Refining a nanobody against Ync

A lone aspartate stands out among the mostly hydrophobic residues of this site on Ync, a protein from Pseudomonadota. Around the site are helices, a strand and a loop, and the binder facing them is a nanobody. Every structure and every effect on binding described here is computed, not measured.

Target sequence: MAFADVYKKQVALLLRVLPFVTDEECFALKGGTAINLFVRDMPRLSVDIDLTYVPVAPRAESLADIDAAMKRIVGKIEEKIPGAQVHETQKEGAIVKLVVRSQNVQIKIEVTPVLRGCVGVLAAC

Starting nanobody: QVQLVESGGGLVQAGGSLRLSCAASGRLLEFFIFGWFRQAPGKEREFVAAISWSSGSTYYADSVKGRFTISRDNAKNTVYLQMNSLKPEDTAVYYCAAILDLGGGVTSPELYFYWGQGTQVTVSS

Residues are numbered sequentially along each chain, without an antibody numbering scheme. Each step makes changes to the nanobody and is compared with the incumbent, the best design so far.

Q: True or false: with L28F in CDR1 and L111V in CDR3, the nanobody is predicted to bind less well than the starting design.

A: True, far less well, and no reliable pose emerges. Leu28 lies against the target's Leu18, Pro19 and Thr22, and Leu111 against its Phe3, Ala4 and Tyr7. Phenylalanine may crowd the first patch, or valine may fall short of the second. The starting design stays.

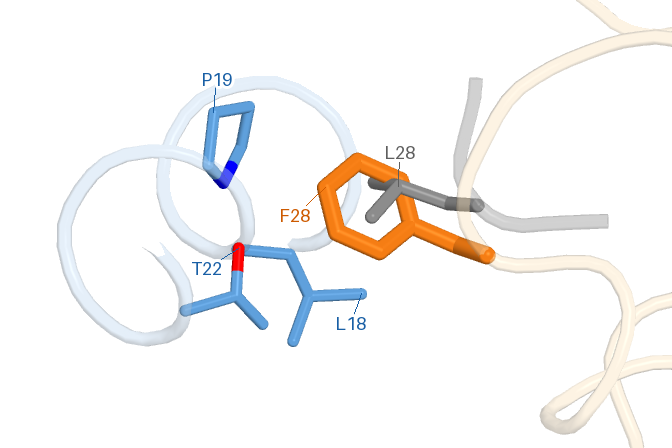
L28F beside Leu18, Pro19 and Thr22, with the old side chain gray, the new one orange and target residues blue. The close-ups each come from a single predicted structure, whose polar contacts are dashed; the text goes by what most predictions agree on, which may be fewer bonds.

Q: In your opinion, do S54T in CDR2 and D101A in CDR3 push predicted affinity up or down?

A: Neither direction, it seems. Threonine's extra methyl turns a glancing touch on the target's Thr33 into packing, while Ala101 only grazes its Ile35, as the aspartate does. Neither change is kept.

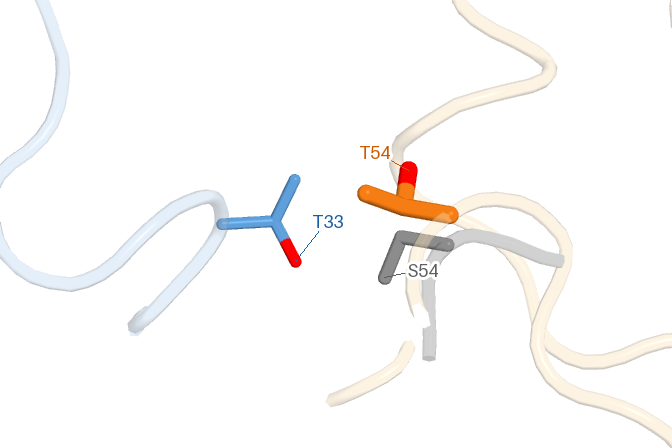
S54T beside the target's Thr33.

Q: For predicted binding, is R27L in CDR1 with E110M in CDR3 an upgrade or a downgrade?

A: A large downgrade, with no dependable pose. Arg27 rests on the target's Pro19 and forms a salt bridge with its Asp23, which leucine cannot do. Glu110 only brushes the target's Ala4 and Lys8, so losing the arginine is the likelier cause. Both changes are dropped.

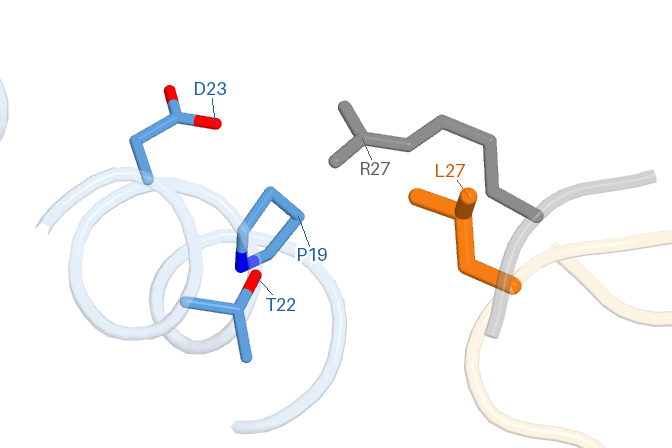
R27L with the target's Pro19, Thr22 and Asp23.

Q: Judge F31I in CDR1 with I99V in CDR3: does predicted binding drop?

A: Yes, it drops, and the pose becomes uncertain. Phe31 spans the target's Leu18, Thr22, Leu29 and Ile35, whereas Ile99 scarcely reaches its Tyr7. Isoleucine probably cannot cover what the broad ring covers. The incumbent stands.

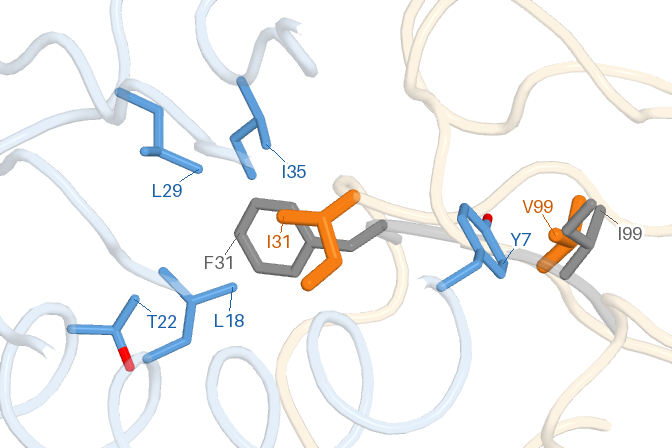
F31I and I99V with the target's Tyr7, Leu18, Thr22, Leu29 and Ile35.

Q: Briefly: D101N plus L102S, both in CDR3, and predicted binding?

A: They improve it greatly, and this variant becomes the incumbent. Leu102 packs on the target's Tyr7, Leu14, Ile35 and Leu37; serine keeps only Leu37. Yet Asn101 now packs on the target's Ala34 and makes a backbone-to-backbone hydrogen bond with Ile35, which Asp101 merely grazes.

Elsewhere, the nanobody's Glu30 gains packing and a backbone hydrogen bond with the target's Thr33, and Leu100 reaches Leu37, though Leu111 leaves Ala4. A smaller residue beside a neutral one may let CDR3 settle closer to the target's loop, but their contributions cannot be separated.

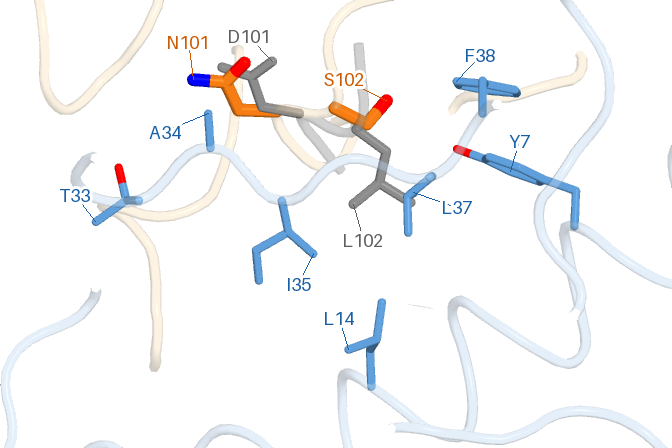
L102S and D101N with the target's Tyr7, Leu14, Thr33, Ala34, Ile35, Leu37 and Phe38.

Q: Can you tell whether F31H in CDR1 and F113I in CDR3 damage the modelled interface?

A: Yes, binding likely suffers. His31 keeps the target's Leu18 and Thr33 and hydrogen-bonds to the Thr33 backbone, but gives up Thr22, Leu29 and Ile35. Ile113 holds the target's Val11 while losing Lys8 and Leu15. The new bond, plus Ser54 packing on Thr33, apparently cannot repay the lost hydrophobic coverage. Neither change is kept.

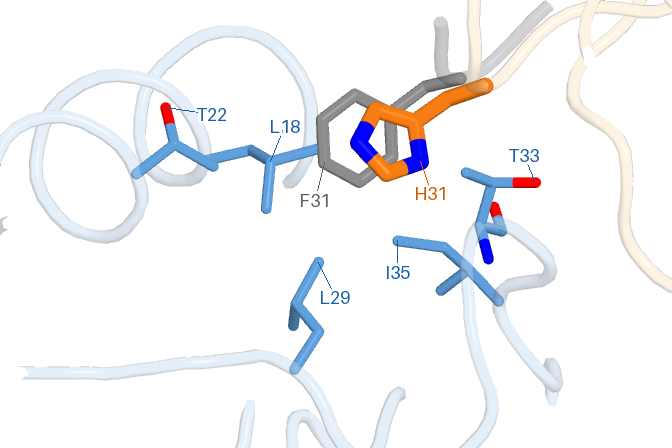
F31H with the target's Leu18, Thr22, Leu29, Thr33 and Ile35.

Q: True or false: with R27L and L111V, the nanobody is predicted to bind less well than the incumbent.

A: True, by a wide margin, and it has no trustworthy pose. The salt bridge to the target's Asp23 again becomes impossible. Leu111 packs on the target's Tyr7, with a backbone hydrogen bond too, and a shorter valine may fit there poorly. Either change could be responsible, and both are discarded.

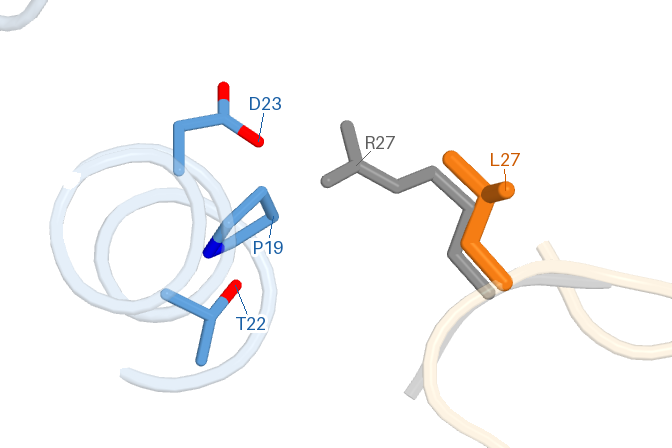
R27L laid onto the earlier design's pose, with the target's Pro19, Thr22 and Asp23.

Q: Would you expect E30K in CDR1 and L111W to push affinity up or down?

A: Down, in the prediction, so the incumbent stays. Lys30 keeps the glutamate's packing and backbone bond with the target's Thr33. Trp111 keeps the Tyr7 contacts and adds the target's Phe3. These contacts do not explain the decline, though the reversed charge or the bulky ring might.

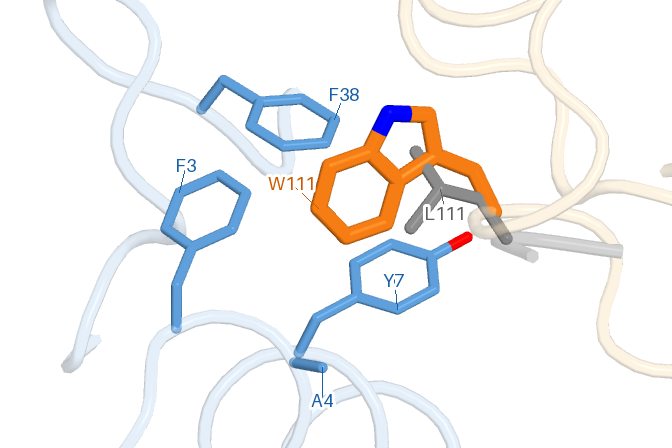
L111W with the target's Phe3, Ala4, Tyr7 and Phe38.

Q: For predicted binding, is F31I with Y114I in CDR3 an upgrade or a downgrade?

A: A steep downgrade, without a credible pose. The ring of Phe31 leaves its broad hydrophobic patch, and that of Tyr114 leaves the target's Leu15. F31I has now accompanied a loss with different partners, which casts suspicion on it. Neither change survives.

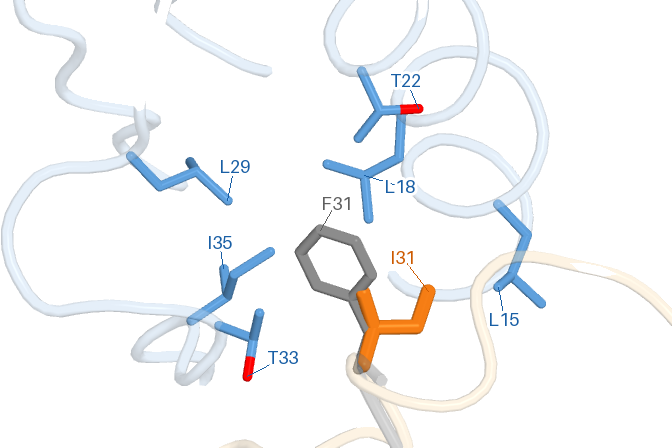
F31I laid onto the earlier design's pose, with the target's Leu15, Leu18, Thr22, Leu29, Thr33 and Ile35.

Q: Judge L28I, E30Q and L111M together: does predicted binding drop?

A: No, it climbs, and all three enter the incumbent. Ile28 trades the target's Thr22 for the more hydrophobic Leu15, keeping Leu18 and Pro19. Gln30 preserves the Thr33 contacts without a charge. Met111 retains Tyr7 and adds the target's Phe3 and Phe38, although Leu100 slips off Leu37. A flexible methionine plausibly suits this aromatic cluster, but the gain belongs to the set.

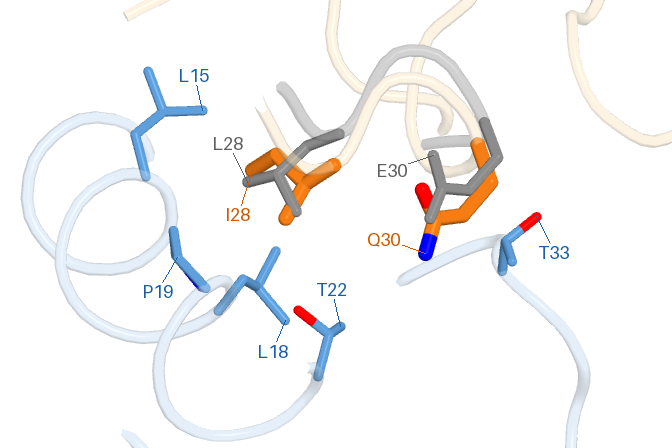
L28I and E30Q with the target's Leu15, Leu18, Pro19, Thr22 and Thr33.

Q: Briefly: F31Q, F113D and Y114R, and predicted binding?

A: They impair it severely, leaving no convincing pose. Phe31 covers its usual patch, Phe113 the target's Val11, Ala12 and Leu15, and Tyr114 also Leu15. Polar or charged replacements would have to shed water against largely greasy surfaces, probably for little return. The incumbent remains.

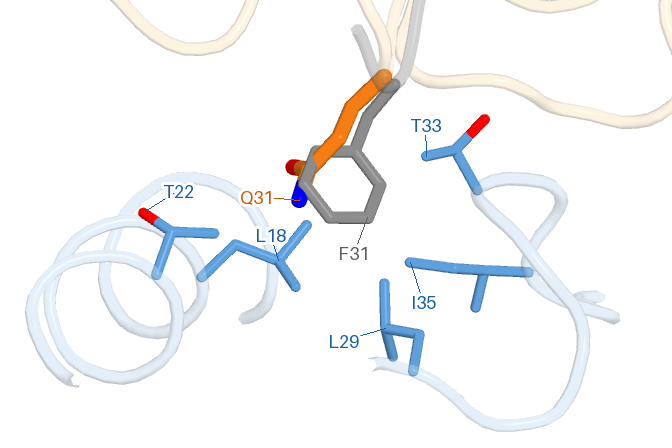
F31Q laid onto the earlier design's pose, with the target's Leu18, Thr22, Leu29, Thr33 and Ile35.

Q: Could you say whether Q30L, N101I and M111W damage the modelled interface?

A: Yes, binding likely suffers badly, and the pose is unresolved. Gln30 and Asn101 hold the target's Thr33 and Ile35 through backbone bonds, which the replacements could in principle keep. Their shapes may disturb that fit, or tryptophan may crowd the aromatic cluster around Met111. None is adopted.

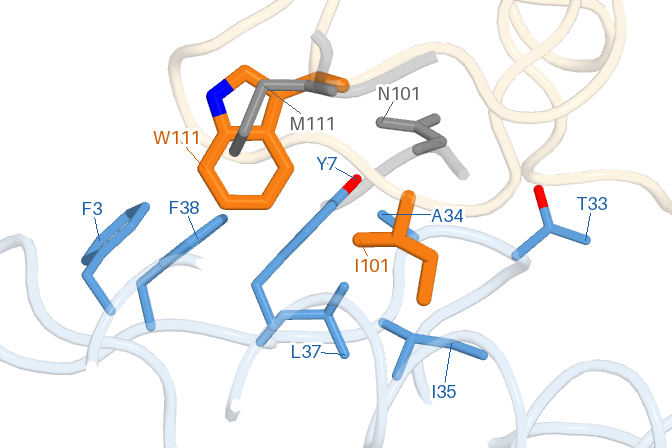
M111W and N101I laid onto the earlier design's pose, with the target's Phe3, Tyr7, Thr33, Ala34, Ile35, Leu37 and Phe38.

Q: True or false: with I28L, S102L and, also in CDR3, S108R, the nanobody is predicted to bind less well than the incumbent.

A: True, much less well. Leu28 returns from the target's Leu15 to Thr22, and position 108 makes no lasting contact either way. Leu102 adds the target's Leu14 and Ile35, yet Asn101 loses Ala34 and its backbone bond to Ile35, and Phe32 leaves Leu15. This suggests that bulk at 102 props the two backbones apart. The incumbent is retained.

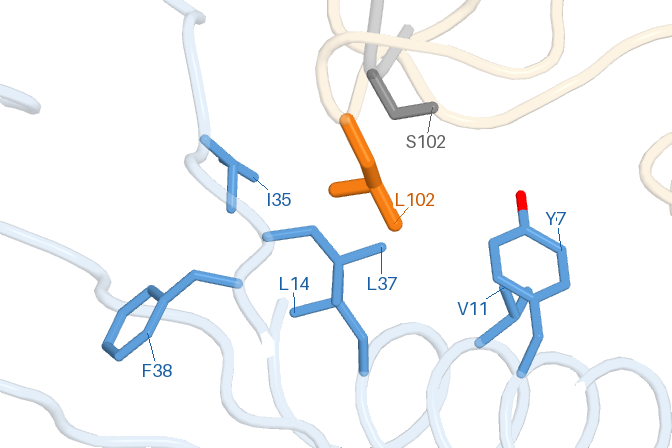
S102L with the target's Tyr7, Val11, Leu14, Ile35, Leu37 and Phe38.

Q: What is your view: do R27T, N101V and, in CDR3, G104V push predicted affinity up or down?

A: Sharply down. Val101 keeps the asparagine's contacts, and Val104 packs on the target's Phe38, which glycine only skims. Thr27, however, hardly reaches the target's Pro19 and loses the Asp23 salt bridge. That is the clearest suspect, although the valines could also strain CDR3. All three are set aside.

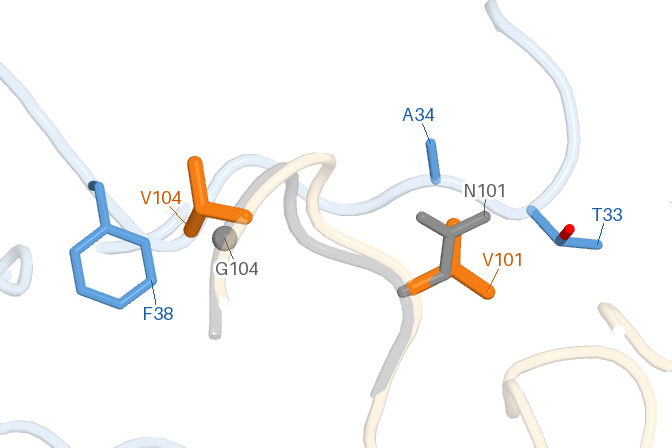
N101V and G104V with the target's Thr33, Ala34 and Phe38.

Q: For predicted binding, is L100F with Y114L, both in CDR3, an upgrade or a downgrade?

A: An upgrade, and the new incumbent. Phe100 keeps the leucine's hold on the target's Val11, Leu14 and Leu15 and extends to Leu18 and Leu37. Leu114 loses the tyrosine's Leu15 contact and finds no steady substitute. The larger ring at 100 probably fills its hydrophobic patch better, though neither change is tested alone.

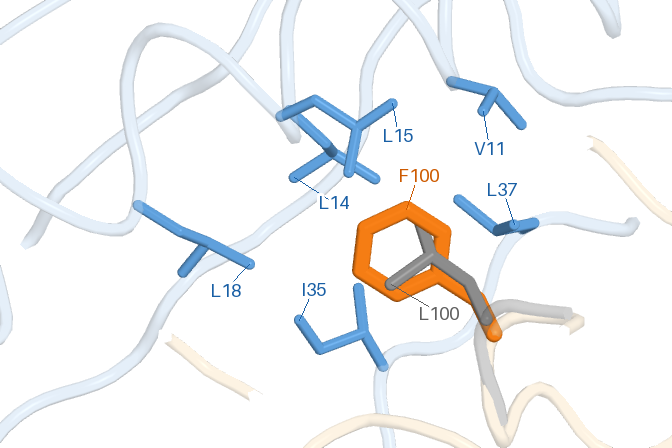
L100F with the target's Val11, Leu14, Leu15, Leu18, Ile35 and Leu37.

Q: Judge F31S and F32I in CDR1 with S102W: does predicted binding drop?

A: Yes, it drops heavily, and no firm pose remains. Serine cannot cover Phe31's patch, and Phe32's ring is taken from the target's Leu15. Tryptophan adds bulk where Ser102 sits against the target's Leu37 and Phe38. Any of these could matter, and none is kept.

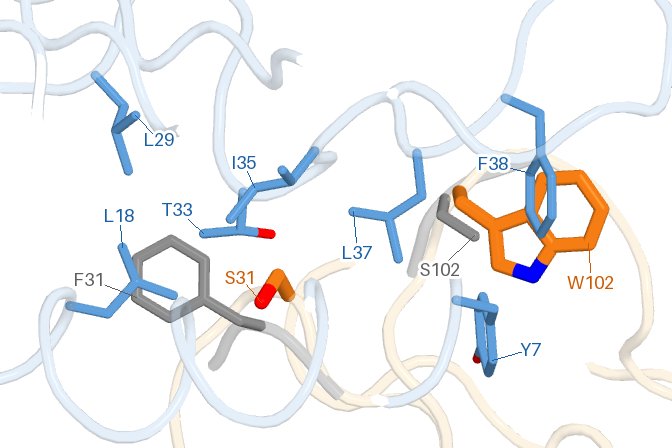
S102W and F31S laid onto the earlier design's pose, with the target's Tyr7, Leu18, Leu29, Thr33, Ile35, Leu37 and Phe38.

The best design overall carries L28I, E30Q, L100F, D101N, L102S, L111M and Y114L. It is predicted to bind far better than the start, with a confidently modelled interface.

Final nanobody: QVQLVESGGGLVQAGGSLRLSCAASGRILQFFIFGWFRQAPGKEREFVAAISWSSGSTYYADSVKGRFTISRDNAKNTVYLQMNSLKPEDTAVYYCAAIFNSGGGVTSPEMYFLWGQGTQVTVSS

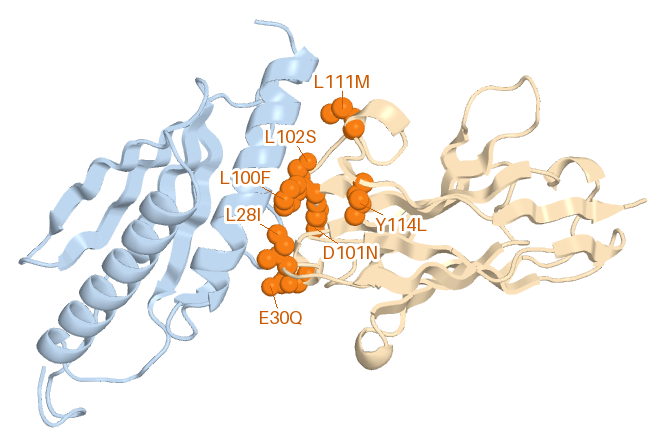
The final complex, with the target pale blue, the nanobody pale orange and side chains that differ from the start as orange spheres.

For this target, the predictions favor broad hydrophobic coverage. The nanobody's Phe31 and Phe100 span the leucine-rich surface, while Ile28, Phe32 and Phe113 gather around the target's Leu15. A flexible Met111 suits the target's Phe3, Tyr7 and Phe38. At the polar edge, they favor Arg27, which pairs with the target's Asp23 and, in the final model, hydrogen-bonds to Thr22 and the Pro19 backbone. Along the target's loop, they favor neutral Gln30 and Asn101 making backbone bonds to Thr33 and Ile35, with a small serine at 102.

The predictions disfavor replacing Arg27, putting smaller or polar residues at 31 or 113, valine or tryptophan at 111, and bulk at 102, even when it adds packing. Since every step combines changes, each of these preferences remains an inference.